Interviewer: The target is YqfC, a putative sporulation protein from Eubacteriales. Its site is a set of strands and adjoining loops, and the binder is an antibody Fv.

Target: MNVPGDVLYGDVLVRLSGNREAIIENYKGILLYTPEEIAVACKKFTLRFCGEHMHIQYFSGSDMKVIGTIETITYVSNGDLCF

Starting antibody: VH: QVQLVQSGAEVKETGESLNISCKVSGNDSPIYFISWVRQMPGNGLEWMGRIDMDNGGTNYRPSFQGHVTISADKSTSTAYLQWRSLKASDTAMYYCARDALAIFGGKIYSTSPYIWGQGTMVTVSS VL: EIVMTQSPLTLPVTPGAPASISCRSSQSLLNDYGNNALDWYLQKPGQSPQLLIYLASYRLSGVPDRFSGSGSGTDFTLKISRVEAEDVGVYYCMQSLELNDFGQGTRLEIK

In silico complex, binder last:
């Protein structure tokens, strides 16, 4: 499962396995990481994962895996709400 | 659910030593940091320093360096704030807080304190 | 250490009215990654502080959408679009660029 509209340009890619795992590729950094909120800085925007008992199982300079209960994923350009 | 529970209120005299504690329960992360924050009576918040609960590494606000010691016991998930010799000006409410994390350049940093303990009131009479 | 200056220090507000709190830093809070390292906290009467806003404008999960943060560099603002009784307390900004420094606080009161 890919982030809509992003292909082959170094844009962020997200692969979801149900609501329990996300593999994120081509991220720039993690702005805030708590079990309830993971804010992933990307090239054009921020992806905010909100949920419960989330943690980063592994990460590299550009790839990471989030596990837990993922409830919402939102695109944020200016620090908007997490729903 | 992560909770931070601090030790009880203390009434001390100048020159005495003191060790107050902050126990983290319900932790679901192998890496986390605990900050200590002072609030003197009638005053605002002052960040004192933090500790990496995994490796014991500390960072202190320069004004607190050498005046307090921040330590941890990883096996009991407990952070400590310690004085060797209390001063009357140490009278304050002391909070511990769990920091959020940030990741840049493959490194983990602590950032914003987001879960706070209930506070420990320390009163030092001269 | 970075000096954080808030204004006003006391802010009486009529219920339902907007509120605006200013925070100014002695140096730019823009970090190497393009983010302003500025948080906002609320300490309600008799309670521990709680994080509201991180990186100047990111609202923490669970914080009501009537709270918003803005600003960059050295000048930052917290706005409450419609103040409610539960918003009473002391608001602090805190820089997180180099260690941490709190502002002196703004006491929000209901008139």
């Amino acid at each position: 499962m890919n982030v809509p509209g992003d292909v082959l340009y170094g844009d962020v890619l997200v692969r979801l396995s149900g609501n329990r795992e996300a593999i994120i590729e081509n991220y720039k950094g993690i702005l805030l990481y708590t079990p309830e909120e993971i804010a992933v800085a990307c090239k054009k925007f921020t992806l905010r994962f909100c949920g419960e008992h989330m943690h980063i199982q592994y990460f590299s300079g550009s790839d990471m895996k989030v596990i837990g209960t993922i409830e919402t994923i939102t695109y944020v350009s200016n620090g908007d709400l997490c729903f | 659910q992560v909770q931070l529970v601090q030790s009880g209120a203390e009434v001390k005299e100048t020159g005495e030593s003191l060790n107050i504690s902050c126990k983290v329960s319900g932790n679901d992360s192998p890496i986390y940091f605990i900050s200590w924050v002072r609030q003197m009576p009638g005053n605002g918040l002052e960040w004192m320093g933090r500790i990496d609960m995994d490796n014991g590494g500390t960072n202190y606000r320069p004004s607190f360096q050498g005046h307090v010691t921040i330590s941890a016991d990883k096996s009991t998930s407990t952070a400590y704030l310690q004085w060797r010799s209390l001063k009357a000006s140490d009278t304050a409410m002391y909070y511990c807080a769990r920091d959020a994390l940030a990741i840049f350049g493959g490194k983990i940093y602590s950032t914003s304190p987001y879960i706070w303990g209930q506070g420990t009131m320390v009163t030092v009479s001269s | 250490e970075i000096v954080m200056t808030q204004s006003p220090l006391t802010l009486p507000v009529t219920p339902g009215a907007p509120a605006s709190i200013s925070c100014r830093s002695s140096q730019s809070l823009l970090n190497d990654y393009g983010n302003n390292a500025l948080d906002w906290y609320l300490q309600k009467p008799g309670q521990s502080p709680q994080l509201l806003i991180y990186l100047a404008s990111y609202r923490l999960s669970g914080v009501p959408d009537r709270f918003s943060g803005s600003g960059s560099g050295t000048d930052f603002t917290l706005k409450i679009s419609r103040v409610e009784a539960e918003d009473v307390g002391v608001y602090y900004c805190m820089q997180s660029l180099e260690l941490n420094d709190f502002g002196q606080g703004t006491r929000l009161e209901i008139k």

How should I read the results?

Designer: All structures and binding effects here are computed rather than measured, so they may be mistaken. Numbering is sequential along each chain, and each variant is built on and compared with the best design so far.

Interviewer: What does light-chain N31D/Y58R, in CDR-L1 and CDR-L2, do?

Designer: Predicted affinity increases, and both substitutions are kept. Arginine retains the tyrosine's contact with target Leu31 but gives up Gly79 and a hydrogen bond to Thr46. Position 31 has no stable contact either way. Light-chain Tyr33 gains a backbone hydrogen bond with target Cys82, which may explain the gain.

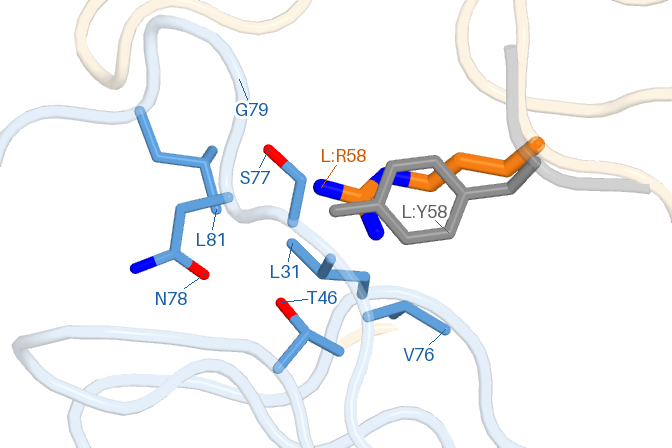
Light-chain Y58R near target Leu31, Thr46 and Gly79, with the old side chain gray, the new one orange and target residues blue. The close-ups each come from a single predicted structure, whose polar contacts are dashed; the text counts only contacts that most of the models share.

Interviewer: And light-chain D32P/R59S, in the same loops?

Designer: It is strongly disfavored by the calculation. Both original residues only graze the target, but hydrogen bonds elsewhere to target Cys82, Glu36 and Glu37 disappear. Proline may distort CDR-L1, though its effect isn't isolated.

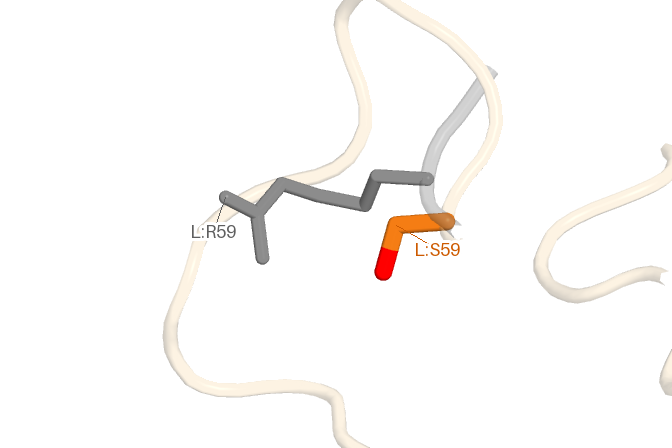
Light-chain R59S, with no target residue near enough to show.

Interviewer: What about heavy-chain L101I, in CDR-H3, with light-chain Y33N?

Designer: Predicted affinity decreases. Isoleucine preserves leucine's packing and backbone bond with target Tyr33. The asparagine loses the backbone bond to target Cys82, which looks the likelier cost.

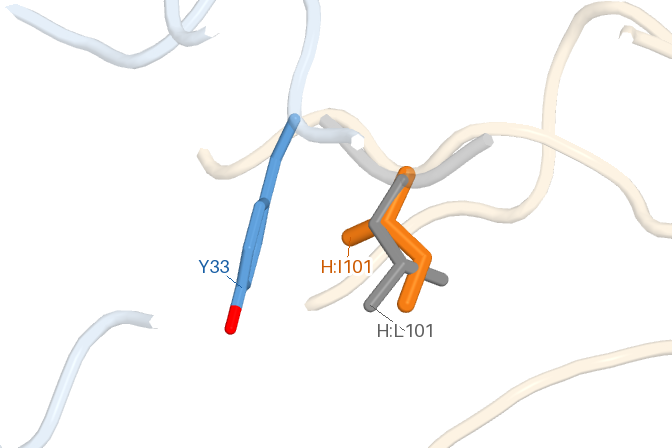
Heavy-chain L101I beside target Tyr33.

Interviewer: How does heavy-chain I34V, in CDR-H1, fare with light-chain S61V, in CDR-L2?

Designer: The calculation favors it, so both carry forward. Light-chain Val61 keeps serine's backbone bond to target Glu37 and adds packing against Glu36, Glu37 and Cys50. That may help, but the heavy-chain substitution, despite making no lasting contact, could contribute indirectly.

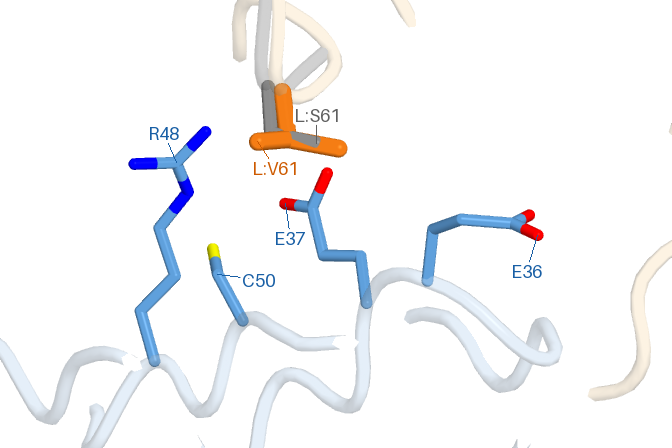
Light-chain S61V among target Glu36, Glu37, Arg48 and Cys50.

Interviewer: And light-chain Y54N/L60G, in the framework and CDR-L2?

Designer: Predicted affinity decreases sharply. Asparagine still meets target Leu32 but lacks tyrosine's hydrogen bond to Glu37, and glycine may loosen the loop. Light-chain Arg58 gains a salt bridge to target Glu37, yet leaves Leu31 and approaches the like-charged Arg48.

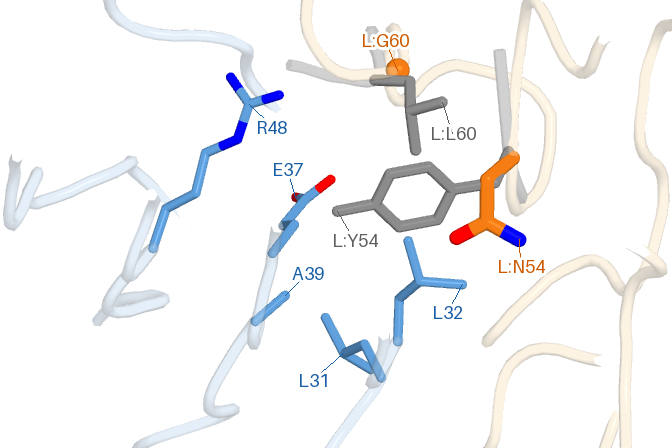
Light-chain Y54N/L60G near target Leu31, Leu32, Glu37 and Arg48.

Interviewer: What of heavy-chain D28S, in CDR-H1, with light-chain R58N?

Designer: The calculation disfavors it. Serine settles against target His55, but the shorter asparagine loses arginine's contact with target Leu31. Backbone bonds to target Cys82 and Arg48 also go, plausibly outweighing the gain.

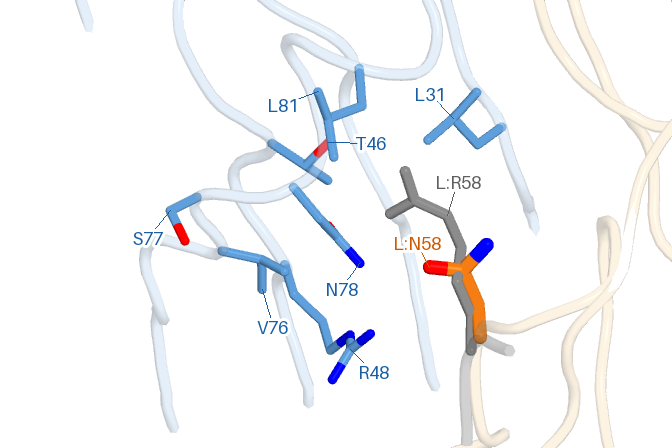
Light-chain R58N near target Leu31, Arg48 and Asn78.

Interviewer: What happens with heavy-chain G105D/K107E, in CDR-H3?

Designer: Predicted affinity increases, making this the best design so far. Previously without stable contacts, these positions now just brush target Gly61 and Phe59. Heavy-chain Ser29 gains a hydrogen bond to target Tyr33, and heavy-chain Ile31 replaces Ile108 against target Phe59, while some other CDR-H3 packing is lost. The benefit may come from loop rearrangement or the more negative charge.

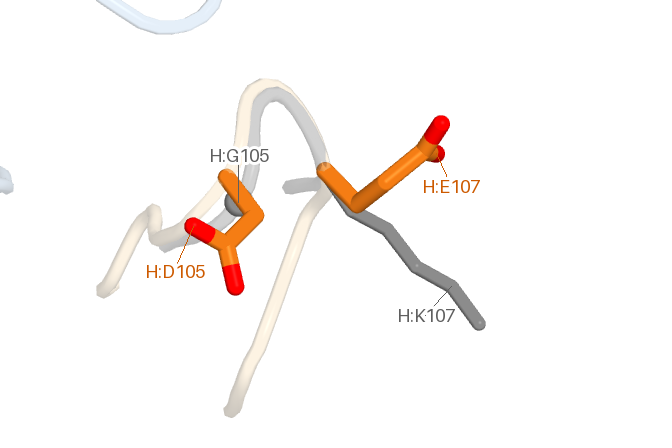
Heavy-chain G105D/K107E, with no target residue near enough to show.

Interviewer: And heavy-chain A100M/A102I, in that loop?

Designer: There is a large decrease in predicted affinity. The bigger side chains reach target Leu32 and Leu31, which the alanines only skim. However, light-chain Tyr54 loses target Leu31, heavy-chain Phe104 loses target Phe83, and the bond to target Cys82 goes. Added bulk may displace its neighbors.

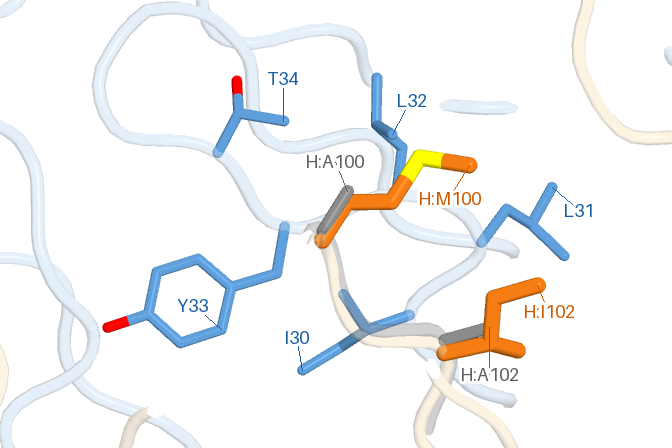
Heavy-chain A100M/A102I along target Ile30 to Thr34.

Interviewer: How about light-chain Y33D/V61T?

Designer: It is disfavored by the calculation. Aspartate loses the backbone bond to target Cys82, as asparagine does. Threonine keeps its backbone bond to target Glu37 but sheds valine's packing. Either could contribute.

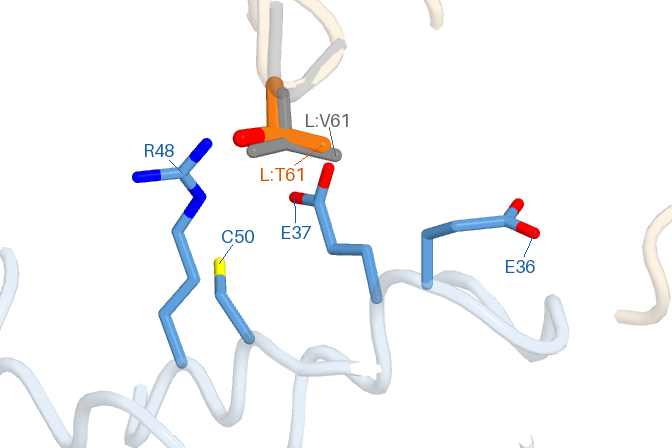
Light-chain V61T near target Glu36, Glu37, Arg48 and Cys50.

Interviewer: And heavy-chain D28Y/Y114E, in CDR-H1 and CDR-H3?

Designer: Predicted affinity decreases. Position 28 rests against target His55 either way. Glutamate at 114 still contacts target Thr34, but trades tyrosine's hydrogen bond to Glu36 for a nearby like charge, so repulsion is a likely cause.

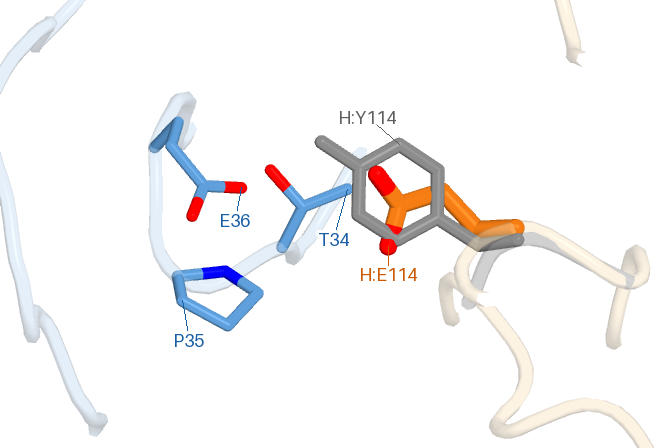
Heavy-chain Y114E beside target Thr34, Pro35 and Glu36.

Interviewer: What does heavy-chain D28S do with light-chain V61S?

Designer: Predicted affinity is essentially unchanged, and neither is adopted. Contact with target His55 and the backbone bond to Glu37 persist, while valine's packing vanishes. Unless the substitutions offset each other, that packing matters less than it first appears.

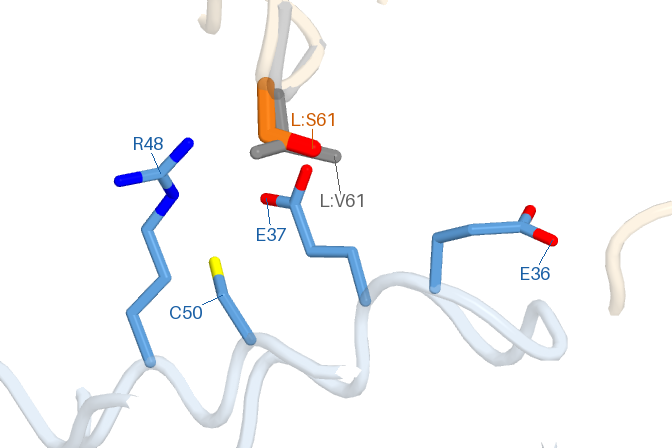
Light-chain V61S near target Glu36, Glu37, Arg48 and Cys50.

Interviewer: And heavy-chain G106S, in CDR-H3, with light-chain Y54L?

Designer: The calculation strongly disfavors it. Serine adds a hydrogen bond to the backbone of target Gly61. Leucine holds target Leu32 but loses Leu31 and the bond to Glu37. Both replacements of light-chain Tyr54 lose that bond, suggesting its hydroxyl-bearing ring matters, although neither comes alone.

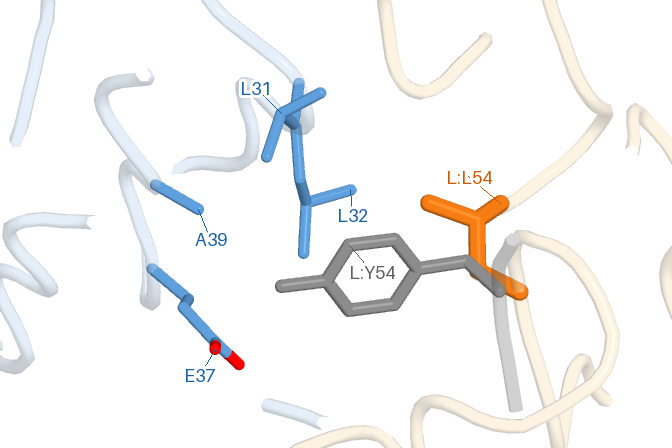
Light-chain Y54L near target Leu31, Leu32, Glu37 and Ala39.

Interviewer: What about heavy-chain L101F/I103L?

Designer: Predicted affinity decreases. Both positions keep their backbone bonds, with 101 still against target Tyr33 and 103 against target Ile30 and Phe59. Neighbors even gain packing, so the contacts don't explain this result.

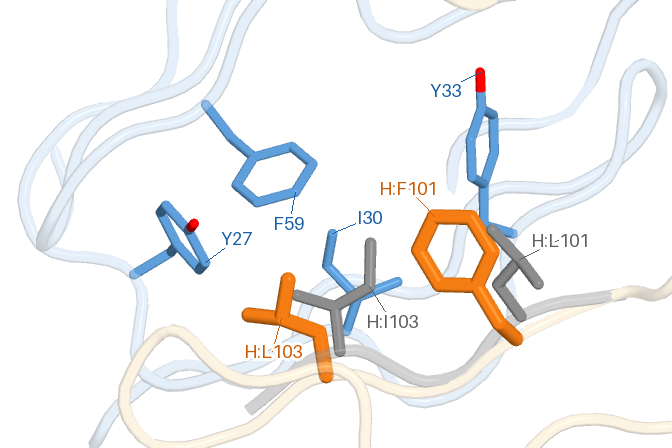
Heavy-chain L101F/I103L near target Ile30, Tyr33 and Phe59.

Interviewer: And light-chain Y33I/G34S, in CDR-L1?

Designer: The calculation finds little difference, so the best design so far stands. Isoleucine keeps the backbone bond to target Cys82 and also leans on it, while serine, like glycine, only grazes that loop. Position 33 apparently needn't be aromatic.

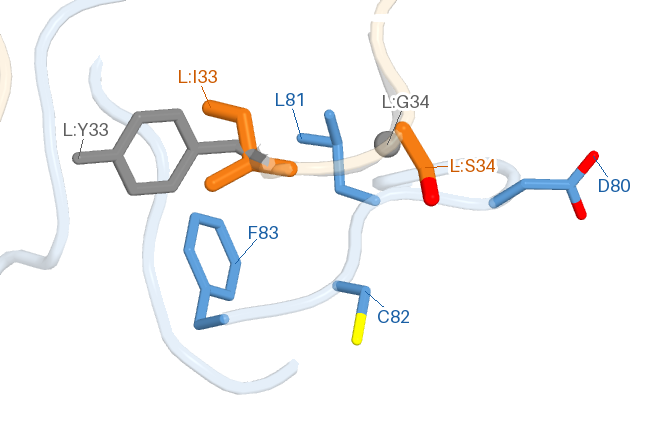
Light-chain Y33I/G34S beside target Asp80 to Phe83.

Interviewer: How does heavy-chain S29M fare with light-chain L55F, in CDR-L2?

Designer: It is disfavored by the calculation. Methionine lies against target Tyr33 and His55 but forfeits serine's hydrogen bond to that tyrosine. Phenylalanine contacts target Leu31 as leucine does. The lost bond or the added bulk could be responsible.

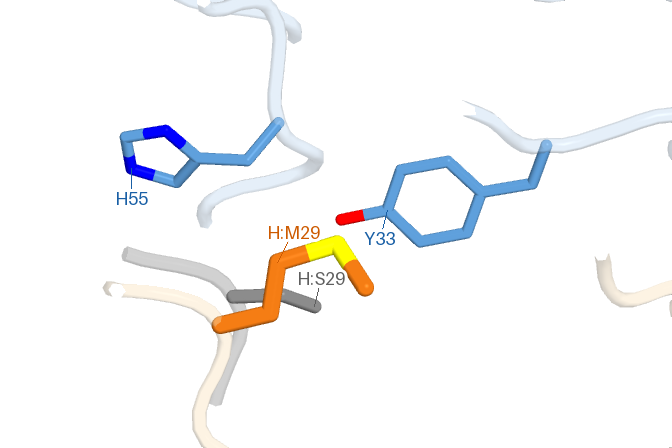
Heavy-chain S29M beside target Tyr33 and His55.

Interviewer: And heavy-chain L101M/I103N?

Designer: Predicted affinity decreases steeply. Methionine keeps leucine's contacts with target Tyr33. Asparagine retains the backbone bond to target Ile30 but loses packing against Ile30 and Phe59. A polar amide probably suits that hydrophobic patch poorly.

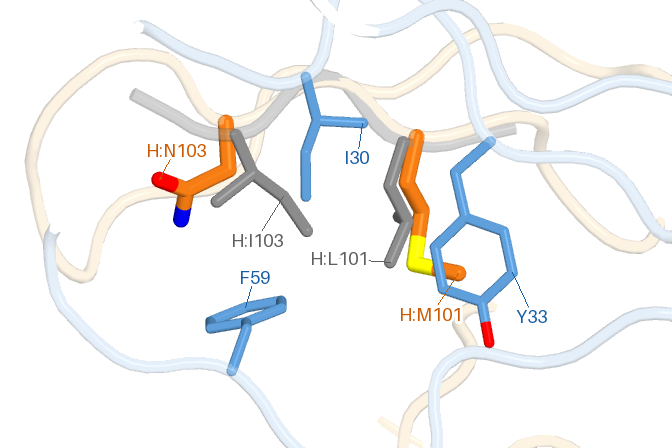
Heavy-chain L101M/I103N near target Ile30, Tyr33 and Phe59.

Interviewer: What about heavy-chain L101P/G106F?

Designer: The calculation disfavors it. Proline keeps the packing and backbone bond with target Tyr33, and phenylalanine makes firmer contact with target Gly61. The contacts offer no explanation, though both substitutions could restrict the loop's shape.

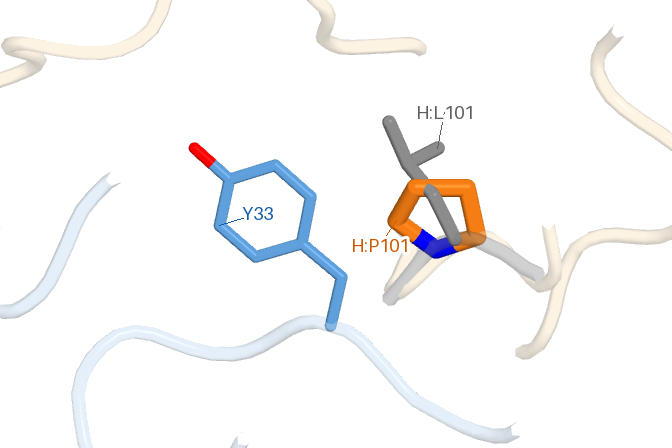
Heavy-chain L101P beside target Tyr33.

Interviewer: Which design comes out best overall?

Designer: The one carrying heavy-chain I34V/G105D/K107E and light-chain N31D/Y58R/S61V. Its predicted affinity is far above that of the start, and its interface is modelled with confidence.

Final antibody: VH: QVQLVQSGAEVKETGESLNISCKVSGNDSPIYFVSWVRQMPGNGLEWMGRIDMDNGGTNYRPSFQGHVTISADKSTSTAYLQWRSLKASDTAMYYCARDALAIFDGEIYSTSPYIWGQGTMVTVSS VL: EIVMTQSPLTLPVTPGAPASISCRSSQSLLDDYGNNALDWYLQKPGQSPQLLIYLASRRLVGVPDRFSGSGSGTDFTLKISRVEAEDVGVYYCMQSLELNDFGQGTRLEIK

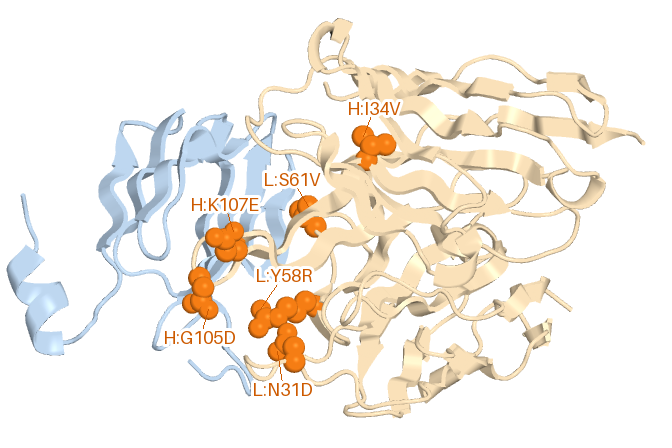
The final complex, with the target pale blue, the binder pale orange and side chains that differ from the start as orange spheres.

Interviewer: So what does this target want from a binder?

Designer: The predictions favor a CDR-H3 whose backbone pairs with target Ile30 and Tyr33 through heavy-chain Ile103 and Leu101, with small alanines at 100 and 102 and an aromatic Phe104 against target Leu31. They also favor hydrogen-bonding side chains: heavy-chain Ser29 for target Tyr33, and tyrosines at heavy-chain 114 and light-chain 54 for target Glu36 and Glu37. Light-chain 33 holds its backbone bond to target Cys82 as tyrosine or isoleucine, while light-chain 61 appears to accept valine or serine. The acidic pair at heavy-chain 105 and 107 is favored at the edge of the interface.

They disfavor bulk at heavy-chain 100 and 102, a polar residue at heavy-chain 103, an acid facing target Glu36, and short polar residues at light-chain 33, 54 or 58. Because the substitutions come in pairs, each single-position preference remains an inference.